# Antibody swaps against a colicin immunity domain-containing protein

Target, a colicin immunity domain-containing protein from Natrialbaceae: MTEQPVLSKYQEMIRGYLEGEISAPEFSLNYLQEFKGETMTMSDNTYDILQDLFRKADAYCEDPELREKTSDGIGEAELRKAAIDASNKLDRRLEEIE

Starting antibody Fv (chains numbered sequentially; heavy and light chain residues marked HC and LC, target residues unmarked): VH: QVQLVQSGAELKKPGSSVKVSCKASGYIFTIYVMNWVKQAPGQGLEWIGRIFPALNRTHYNQDFKDKATLTVDKSTNTAYMELSSLRSEDTAVYYCARLEYRVLADWGQGTLVTVSS VL: DIQMTQSPSTLSASVGDRVTITCKASENINNYLSWYQQKPGKAPKLLIYGASNLQTGVPSRFSGSGSGTDFTLTISSLQPDDFATYYCGQGNNLPYTFGQGTKVEVK

Here is the predicted structure of the unmutated complex.
Amino acid sequence: MTEQPVLSKYQEMIRGYLEGEISAPEFSLNYLQEFKGETMTMSDNTYDILQDLFRKADAYCEDPELREKTSDGIGEAELRKAAIDASNKLDRRLEEIE
Amino acid sequence: QVQLVQSGAELKKPGSSVKVSCKASGYIFTIYVMNWVKQAPGQGLEWIGRIFPALNRTHYNQDFKDKATLTVDKSTNTAYMELSSLRSEDTAVYYCARLEYRVLADWGQGTLVTVSS
Amino acid sequence: DIQMTQSPSTLSASVGDRVTITCKASENINNYLSWYQQKPGKAPKLLIYGASNLQTGVPSRFSGSGSGTDFTLTISSLQPDDFATYYCGQGNNLPYTFGQGTKVEVK
Repeated sequence: MTEQPVLSKYQEMIRGYLEGEISAPEFSLNYLQEFKGETMTMSDNTYDILQDLFRKADAYCEDPELREKTSDGIGEAELRKAAIDASNKLDRRLEEIE
Repeated sequence: QVQLVQSGAELKKPGSSVKVSCKASGYIFTIYVMNWVKQAPGQGLEWIGRIFPALNRTHYNQDFKDKATLTVDKSTNTAYMELSSLRSEDTAVYYCARLEYRVLADWGQGTLVTVSS
Repeated sequence: DIQMTQSPSTLSASVGDRVTITCKASENINNYLSWYQQKPGKAPKLLIYGASNLQTGVPSRFSGSGSGTDFTLTISSLQPDDFATYYCGQGNNLPYTFGQGTKVEVK
């Protein structure tokens, strides 16, 4: 009940990225900043979902040459897969609290 | 390299339906949004709608919500558009196009649908 | 819905000419404007995205400018391959909408 606002906020941000309204660099930056500063109440399950996406957003590197020079860098296909996974998991969380 | 290969031209009678296919290759089909666009003979471009396979989400232009139905087959990397209750004004070339950050970056070759009385 | 109006509808030009096509949006679309080229019997091809960014593989004689509601596509020196119809498209809001097209034809 009390975590519905945090679920909805991140869902909207993620879907905006996936549906082409927010670029990958914009999404990774905005997501990292929003999650780092998050003060809303959330369950451990929700936190784990968002933290998993945070790790991928933090690893995202737009420049393929720079990406190749790092062991942890990921491109947009991997970022999109992580965002899709997070979106599906957040949808299931929303269904569980209804 | 991204390729979108559409099914062949269709000649249909008024009142019937048609299902146009768009087979994708060169990228991960399920994680990108597919769009459909209409171009009537000698006319410009009109967006029909889009489908996101990974989230099973669709969005339709209001003008087409009772005309077009968008589906996908993830196992064959194929998007489909079905047009119902065909009328002469549905005669057009129909394109599939892949969305890339607010733009339609990759297009299929088009499918001519002709509806003759 | 956001209406996109192109000018001119038809343009006669010769190889080597500087060609300018304008596109006006009925409301602010920021820089979410793209330009497409279409030749008869072919699909549209993306030329410019984000108002001014050249798509990979597109010749540097093509350029785009503008923001907000007024946008311009420029071909600095028209080549034989550039005779085609050009469309602007906005990606700011659903439904995505396009200009009516500008046909660039041989003078």

All structures and binding outcomes here are a computer model's predictions, not measurements.

## Swaps to HC Asp32 and HC Tyr52

HC Tyr32 rests against the target's Arg80, and HC Phe52 against Leu18 and Ile84. What happens with aspartate in place of HC Tyr32 and tyrosine in place of HC Phe52?

Prediction: This candidate is far less likely to bind, by the model, which finds no reliable placement for it. Neither swap can be blamed individually.

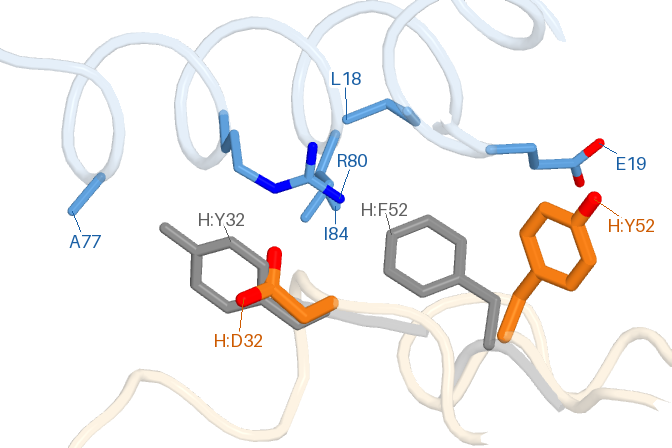
HC Asp32 and HC Tyr52 overlaid on the earlier pose near Leu18, Arg80 and Ile84, with old side chains gray, new ones orange and target residues blue. Dashes in these pictures mark polar contacts in a single prediction; the discussion ignores those that don't recur across predictions.

## Swaps to HC Gly56, HC Ile99 and HC Asp102

HC Asn56 has no steady contact, HC Leu99 grazes Glu19 and Gly20, and HC Arg102 hydrogen-bonds to the backbone of Gly20 and Glu21. How do glycine, isoleucine and aspartate fare in their respective places?

Prediction: The swaps are predicted to impair binding greatly, leaving the pose uncertain. Aspartate may be repelled by the nearby target glutamates.

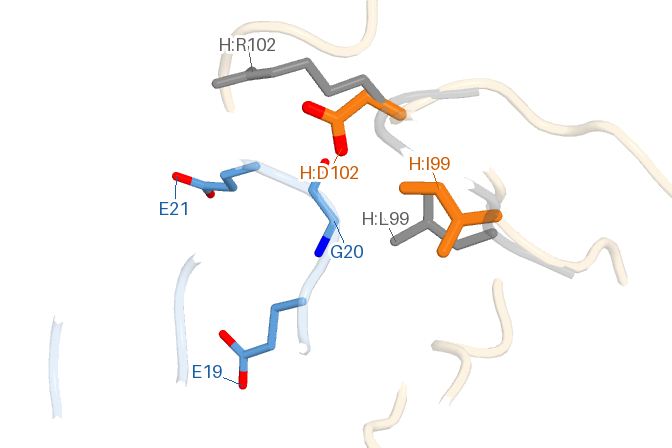
HC Asp102 and HC Ile99 overlaid on the earlier pose beside Glu19, Gly20 and Glu21.

## Swaps to HC Phe31, HC Tyr57 and LC His96

HC Ile31 lies against Ala77, Lys81 and Ile84. HC Arg57 forms a salt bridge with Glu19, which LC Tyr96 brushes. What if they become phenylalanine, tyrosine and histidine, respectively?

Prediction: Binding becomes much less likely, by the model, and no dependable pose emerges. Crowding against the helix or loss of the salt bridge could be responsible.

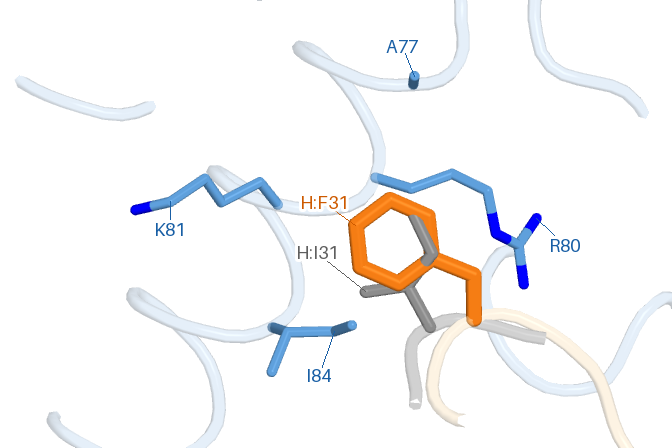
Phenylalanine in place of HC Ile31, near Ala77, Arg80, Lys81 and Ile84.

## Swaps to HC Phe99, HC Asp102 and LC Lys55

HC Leu99 and HC Arg102 meet the target around Gly20, while LC Gln55 has no lasting contact. What do phenylalanine, aspartate and lysine do in their respective places?

Prediction: Modelled binding is severely impaired, with no trustworthy pose. Aspartate beside Glu21 is again a suspect, though it is never tested alone.

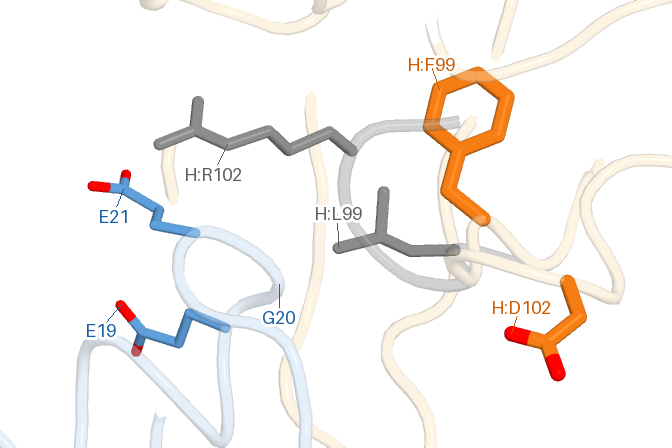
HC Asp102 and HC Phe99 overlaid on the earlier pose beside Glu19, Gly20 and Glu21.

## Swaps to HC Pro28 and HC His55

HC Ile28 skims Lys81, and HC Leu55 lightly touches Leu18, Ile84, Ser87 and Asn88. What follows from proline in place of HC Ile28 and histidine in place of HC Leu55?

Prediction: The model rates this candidate far less likely to bind and cannot place it securely. Such faint original contacts do not explain the drop.

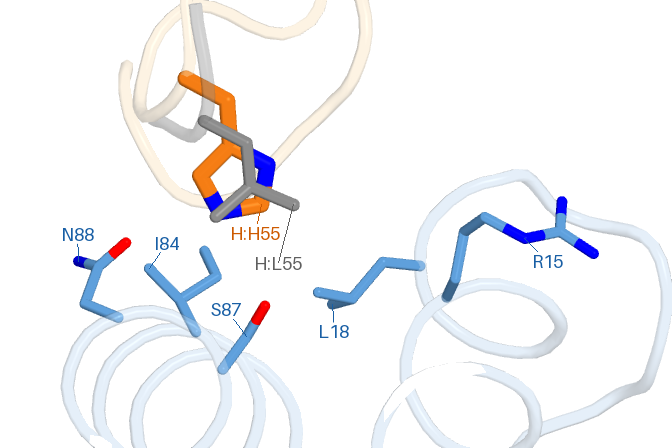
Histidine in place of HC Leu55, near Leu18, Ile84, Ser87 and Asn88.

## Swaps to HC Gln50 and HC Tyr52

HC Arg50 forms a salt bridge with Glu19, and HC Phe52 covers Leu18 and Ile84. What about glutamine in place of the arginine and tyrosine in place of the phenylalanine?

Prediction: A large loss of binding is predicted, and the pose is unresolved. Glutamine cannot pair charges with Glu19, and tyrosine's hydroxyl may suit the nonpolar patch poorly.

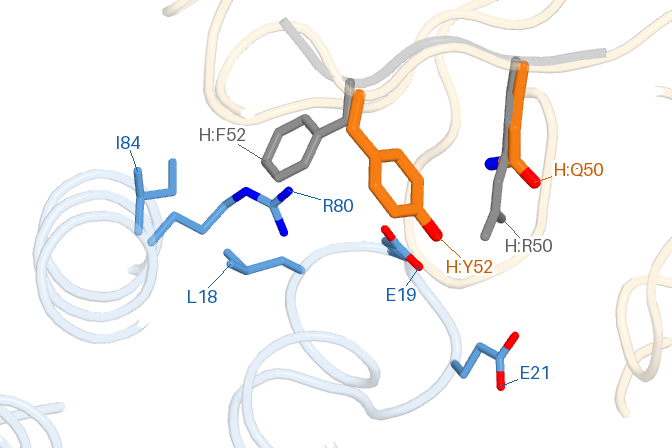
HC Gln50 and HC Tyr52 overlaid on the earlier pose near Leu18, Glu19 and Ile84.

## Swaps to HC His33 and HC Glu57

HC Val33 brushes Leu18 and Glu19, while HC Arg57 pairs with Glu19 close to the positive Arg15. How does binding respond to histidine in place of HC Val33 and glutamate in place of HC Arg57?

Prediction: It becomes far less likely, by the model, with no convincing pose. Glutamate might suit Arg15, but it probably repels Glu19.

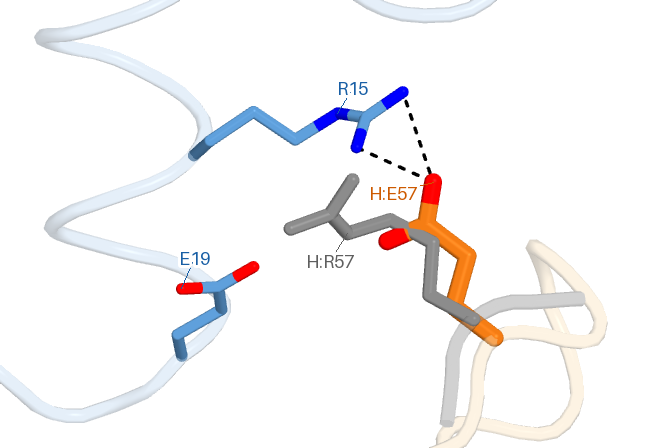
Glutamate in place of HC Arg57, near Arg15 and Glu19.

## Swaps to HC Gln32, HC Asn101 and HC Leu102

HC Tyr32 leans on Arg80, HC Tyr101 spans Glu21 to Ser23 and hydrogen-bonds to Glu26, and HC Arg102 holds Gly20 and Glu21. What if glutamine, asparagine and leucine replace them, in that order?

Prediction: These swaps are expected to impair binding sharply, so the starting design stays. No pose is reliable, but the shorter side chains may give up too much contact.

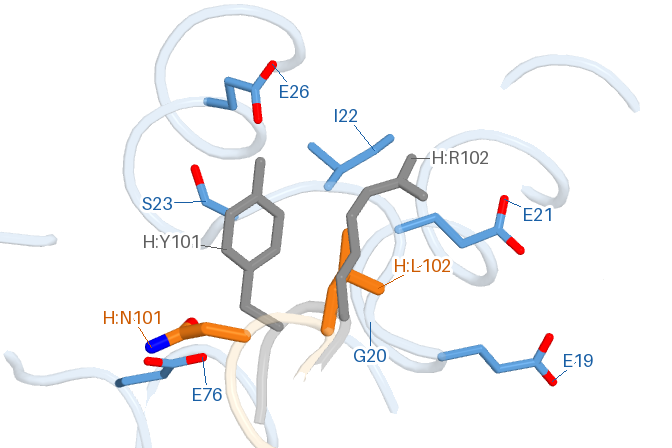
HC Asn101 and HC Leu102 overlaid on the earlier pose near Gly20 to Ser23 and Glu26.

## Swaps to HC Ile33 and HC Gly100

HC Val33 only just reaches Leu18 and Glu19, and HC Glu100 has no steady partner. What comes of isoleucine in place of HC Val33 and glycine in place of HC Glu100?

Prediction: The pair is predicted to improve binding and is carried forward. HC Ile33 presses against Glu19, HC Gly100 grazes Gly20, and HC Arg57 no longer holds its charge close to Arg15. Fuller packing or less negative charge near the acidic loop could explain the gain.

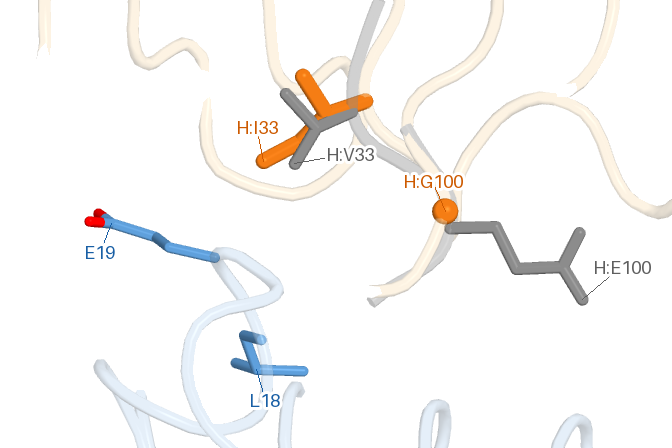
The swaps to HC Ile33 and HC Gly100, with Leu18 and Glu19.

## Swaps to HC Glu32, HC Lys50 and HC Leu52

HC Tyr32 contacts Arg80, HC Arg50 pairs with Glu19, and HC Phe52 meets Leu18 and Ile84. How do glutamate, lysine and leucine fare in their respective places?

Prediction: More likely to bind, by the model, this candidate becomes the best design so far. HC Lys50 keeps the salt bridge and hydrogen-bonds to Glu19's backbone. HC Glu32 and HC Leu52 touch the target only lightly, but HC Leu55 now settles on Ile84, perhaps given room by the smaller leucine. Some contacts with Gly20 and Glu21 are lost.

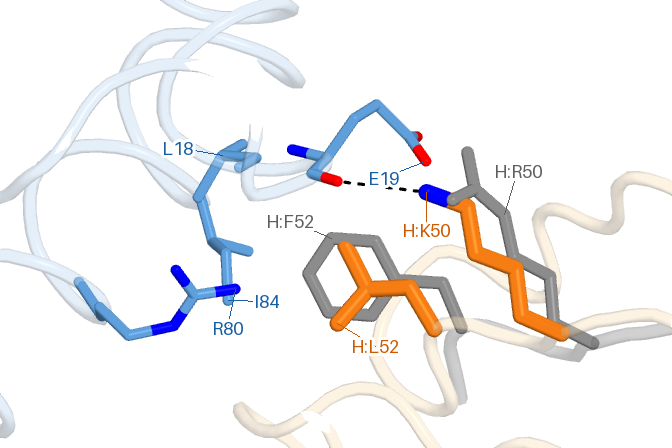
The swaps to HC Leu52 and HC Lys50, near Leu18, Glu19, Arg80 and Ile84.

## Swaps to HC Tyr32 and HC Phe55

HC Glu32 grazes Arg80, and HC Leu55 sits on Ile84. What happens with tyrosine in place of HC Glu32 and phenylalanine in place of HC Leu55?

Prediction: Computed binding is impaired. HC Tyr32 rests on Arg80, HC Phe55 reaches Leu18, Ile84 and Asn88, and HC Tyr101 hydrogen-bonds to Glu26. These added contacts leave the decline unexplained.

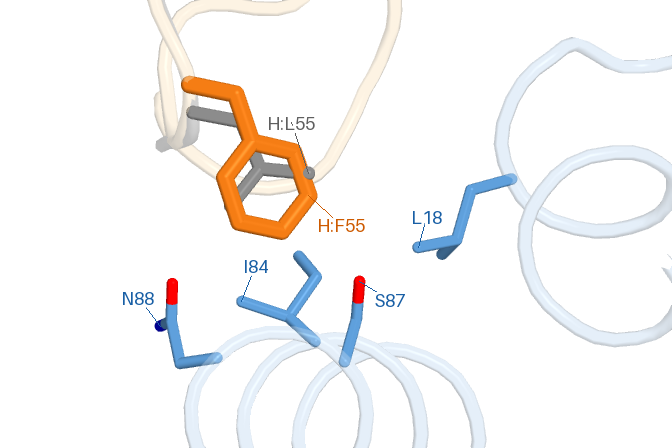
Phenylalanine in place of HC Leu55, near Leu18, Ile84 and Asn88.

## Swaps to HC Arg50 and HC Phe55

HC Lys50 holds Glu19, and HC Leu55 contacts Ile84. What about arginine in place of the lysine and phenylalanine in place of the leucine?

Prediction: The model finds binding far less likely and settles on no clear pose. Two larger side chains may be hard to fit in CDR-H2 together.

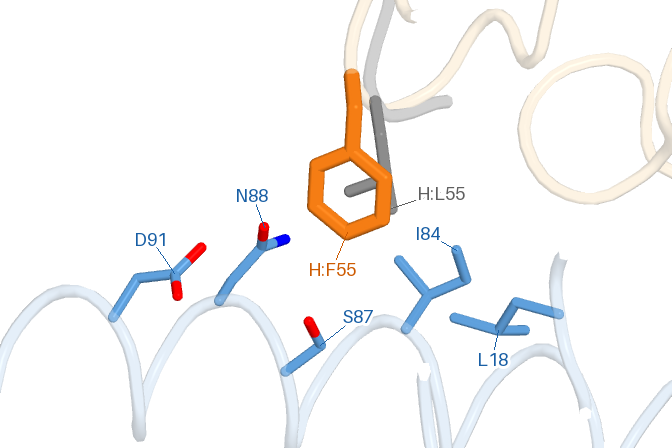
Phenylalanine in place of HC Leu55, near Leu18, Ile84, Asn88 and Asp91.

## Swaps to HC Val28 and HC Leu101

HC Ile28 skims Ala77 and Lys81. HC Tyr101 lies over Gly20, Ile22 and Ser23 and hydrogen-bonds to Glu21's backbone. What follows from valine in place of HC Ile28 and leucine in place of HC Tyr101?

Prediction: Binding is predicted to improve, and both swaps join the best design so far. HC Leu101 fits along Glu21 to Ser23, HC Arg102 regains its backbone hydrogen bond with Gly20, and HC Arg57 gains one with Ser87. Since HC Val28 merely brushes Lys81, leucine's fit on the loop seems the likelier cause, though it is not isolated.

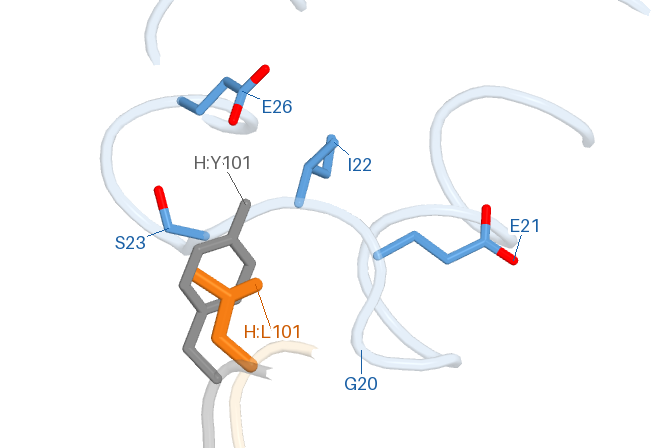
Leucine in place of HC Tyr101, near Gly20 to Ser23 and Glu26.

## Swaps to HC Tyr32, HC Phe52 and HC Tyr101

HC Glu32 grazes Arg80, HC Leu52 now rests on Leu18, and HC Leu101 lines Glu21 to Ser23. What if tyrosine, phenylalanine and tyrosine return to these positions?

Prediction: This candidate is much less likely to bind, by the model. The rings all contact the target, but HC Leu55 leaves Ile84, HC Arg57 releases Ser87, and HC Lys50 loses its hydrogen bond to Glu19's backbone. The added bulk may displace neighbors.

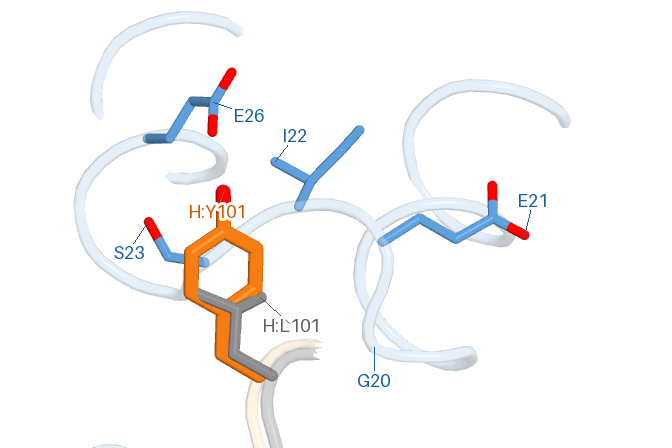
Tyrosine in place of HC Leu101, near Gly20 to Ser23 and Glu26.

## Swaps to HC Phe52 and HC Tyr101

With HC Glu32 retained, what comes of phenylalanine in place of HC Leu52, on Leu18, and tyrosine in place of HC Leu101, on Glu21 to Ser23?

Prediction: Predicted binding again falls steeply, so the loss does not require HC Tyr32. HC Phe52 reaches Ile84 as HC Leu55 loses it, suggesting that they compete, and the Ser87 hydrogen bond disappears.

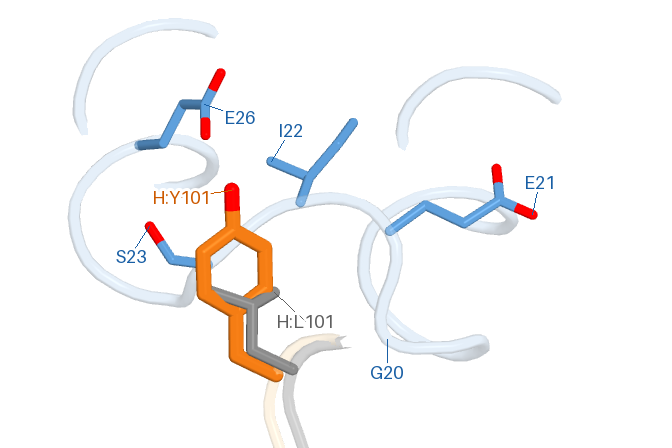
The swap to HC Tyr101, beside Glu21, Ile22 and Ser23.

## Swaps to HC Tyr32, HC Arg50 and HC Tyr101

HC Glu32 brushes Arg80, HC Lys50 pairs with Glu19, and HC Leu101 covers Glu21 to Ser23. How do tyrosine, arginine and tyrosine fare in their respective places?

Prediction: They are predicted to impair binding. HC Tyr101 hydrogen-bonds to Glu26, but HC Arg50 holds Glu19's backbone without a salt bridge, and HC Arg57 loses Ser87. Those losses may outweigh the gain.

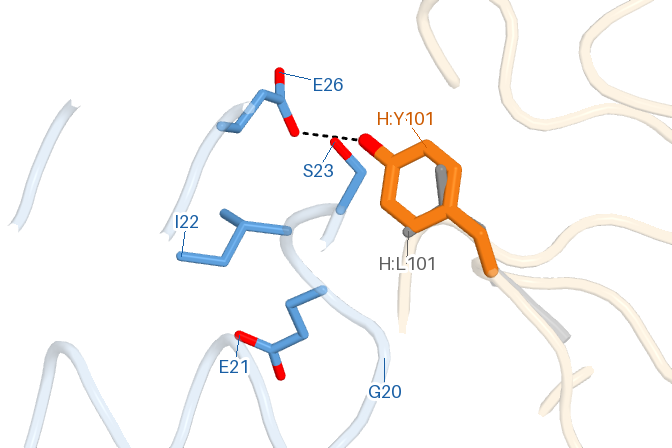
The swap to HC Tyr101, with Gly20, Ile22, Ser23 and Glu26.

## Swaps to HC Phe55 and HC Tyr101

What happens with phenylalanine in place of HC Leu55, which contacts Ile84, and tyrosine in place of HC Leu101, which contacts Glu21 to Ser23?

Prediction: By the model, binding is far less likely. HC Phe55 adds Leu18 and HC Tyr101 reaches Glu26, but the HC Lys50 salt bridge and the hydrogen bonds to Ser87 and Gly20 vanish. The rings may push polar partners out of alignment.

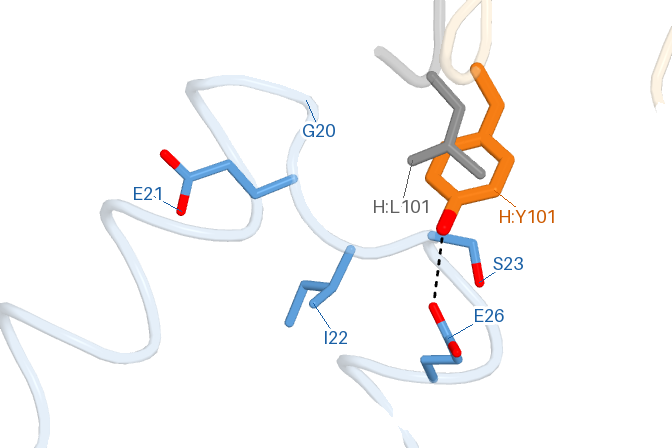
Tyrosine in place of HC Leu101, beside Ile22, Ser23 and Glu26.

## Swaps to HC Pro31 and HC Phe52

HC Ile31 nestles against Ala77, Arg80 and Ile84, and HC Leu52 against Leu18. What about proline in place of HC Ile31 and phenylalanine in place of HC Leu52?

Prediction: Binding is expected to suffer greatly. HC Pro31 keeps the backbone hydrogen bond to Arg80 but loses the packing, while HC Leu55 leaves Ile84 and the HC Lys50 salt bridge breaks. Both swaps may contribute.

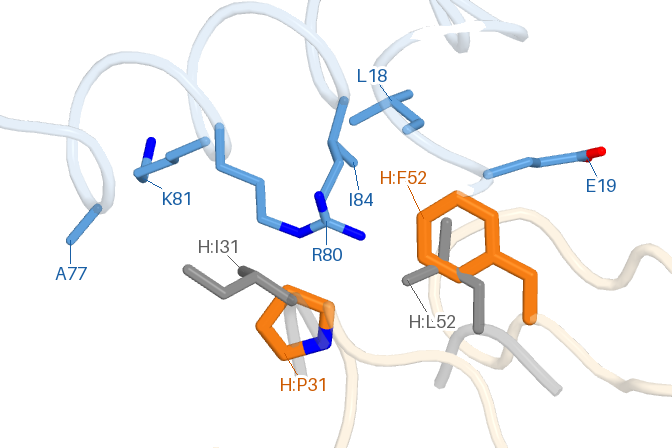
The swaps to HC Pro31 and HC Phe52, near Leu18, Ala77, Arg80 and Ile84.

## The final design and what the target favors

The overall best carries HC Val28, HC Glu32, HC Ile33, HC Lys50, HC Leu52, HC Gly100 and HC Leu101. By the model, it has a confident interface and is far more likely to bind than the start.

Final sequence: VH: QVQLVQSGAELKKPGSSVKVSCKASGYVFTIEIMNWVKQAPGQGLEWIGKILPALNRTHYNQDFKDKATLTVDKSTNTAYMELSSLRSEDTAVYYCARLGLRVLADWGQGTLVTVSS VL: DIQMTQSPSTLSASVGDRVTITCKASENINNYLSWYQQKPGKAPKLLIYGASNLQTGVPSRFSGSGSGTDFTLTISSLQPDDFATYYCGQGNNLPYTFGQGTKVEVK

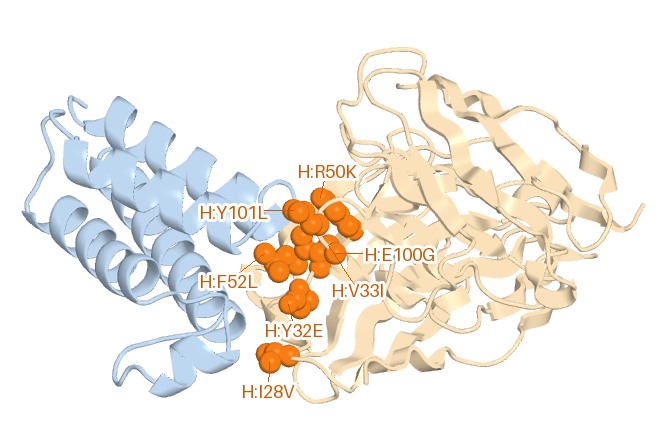
The final complex, with the target pale blue, the binder pale orange and side chains that differ from the start as orange spheres.

The predictions favor aliphatic side chains on the target's helices: HC Ile31, HC Ala54 and HC Leu55 around Ile84, and HC Leu52 on Leu18. At Glu19 they favor positive charge from HC Lys50 and HC Arg57, with HC Ile33 and HC His59 packed alongside. On the loop from Gly20 to Ser23, they favor HC Leu101 for packing and HC Arg102 for hydrogen bonds to the backbone.

They disfavor candidates with acids at HC positions 57 or 102, an uncharged HC position 50, or aromatic rings at HC positions 31, 52, 55 or 101. Because the swaps always come in groups, these preferences are inferences. Extra contact from a larger ring appears to be a poor trade when it costs the surrounding salt bridges and hydrogen bonds.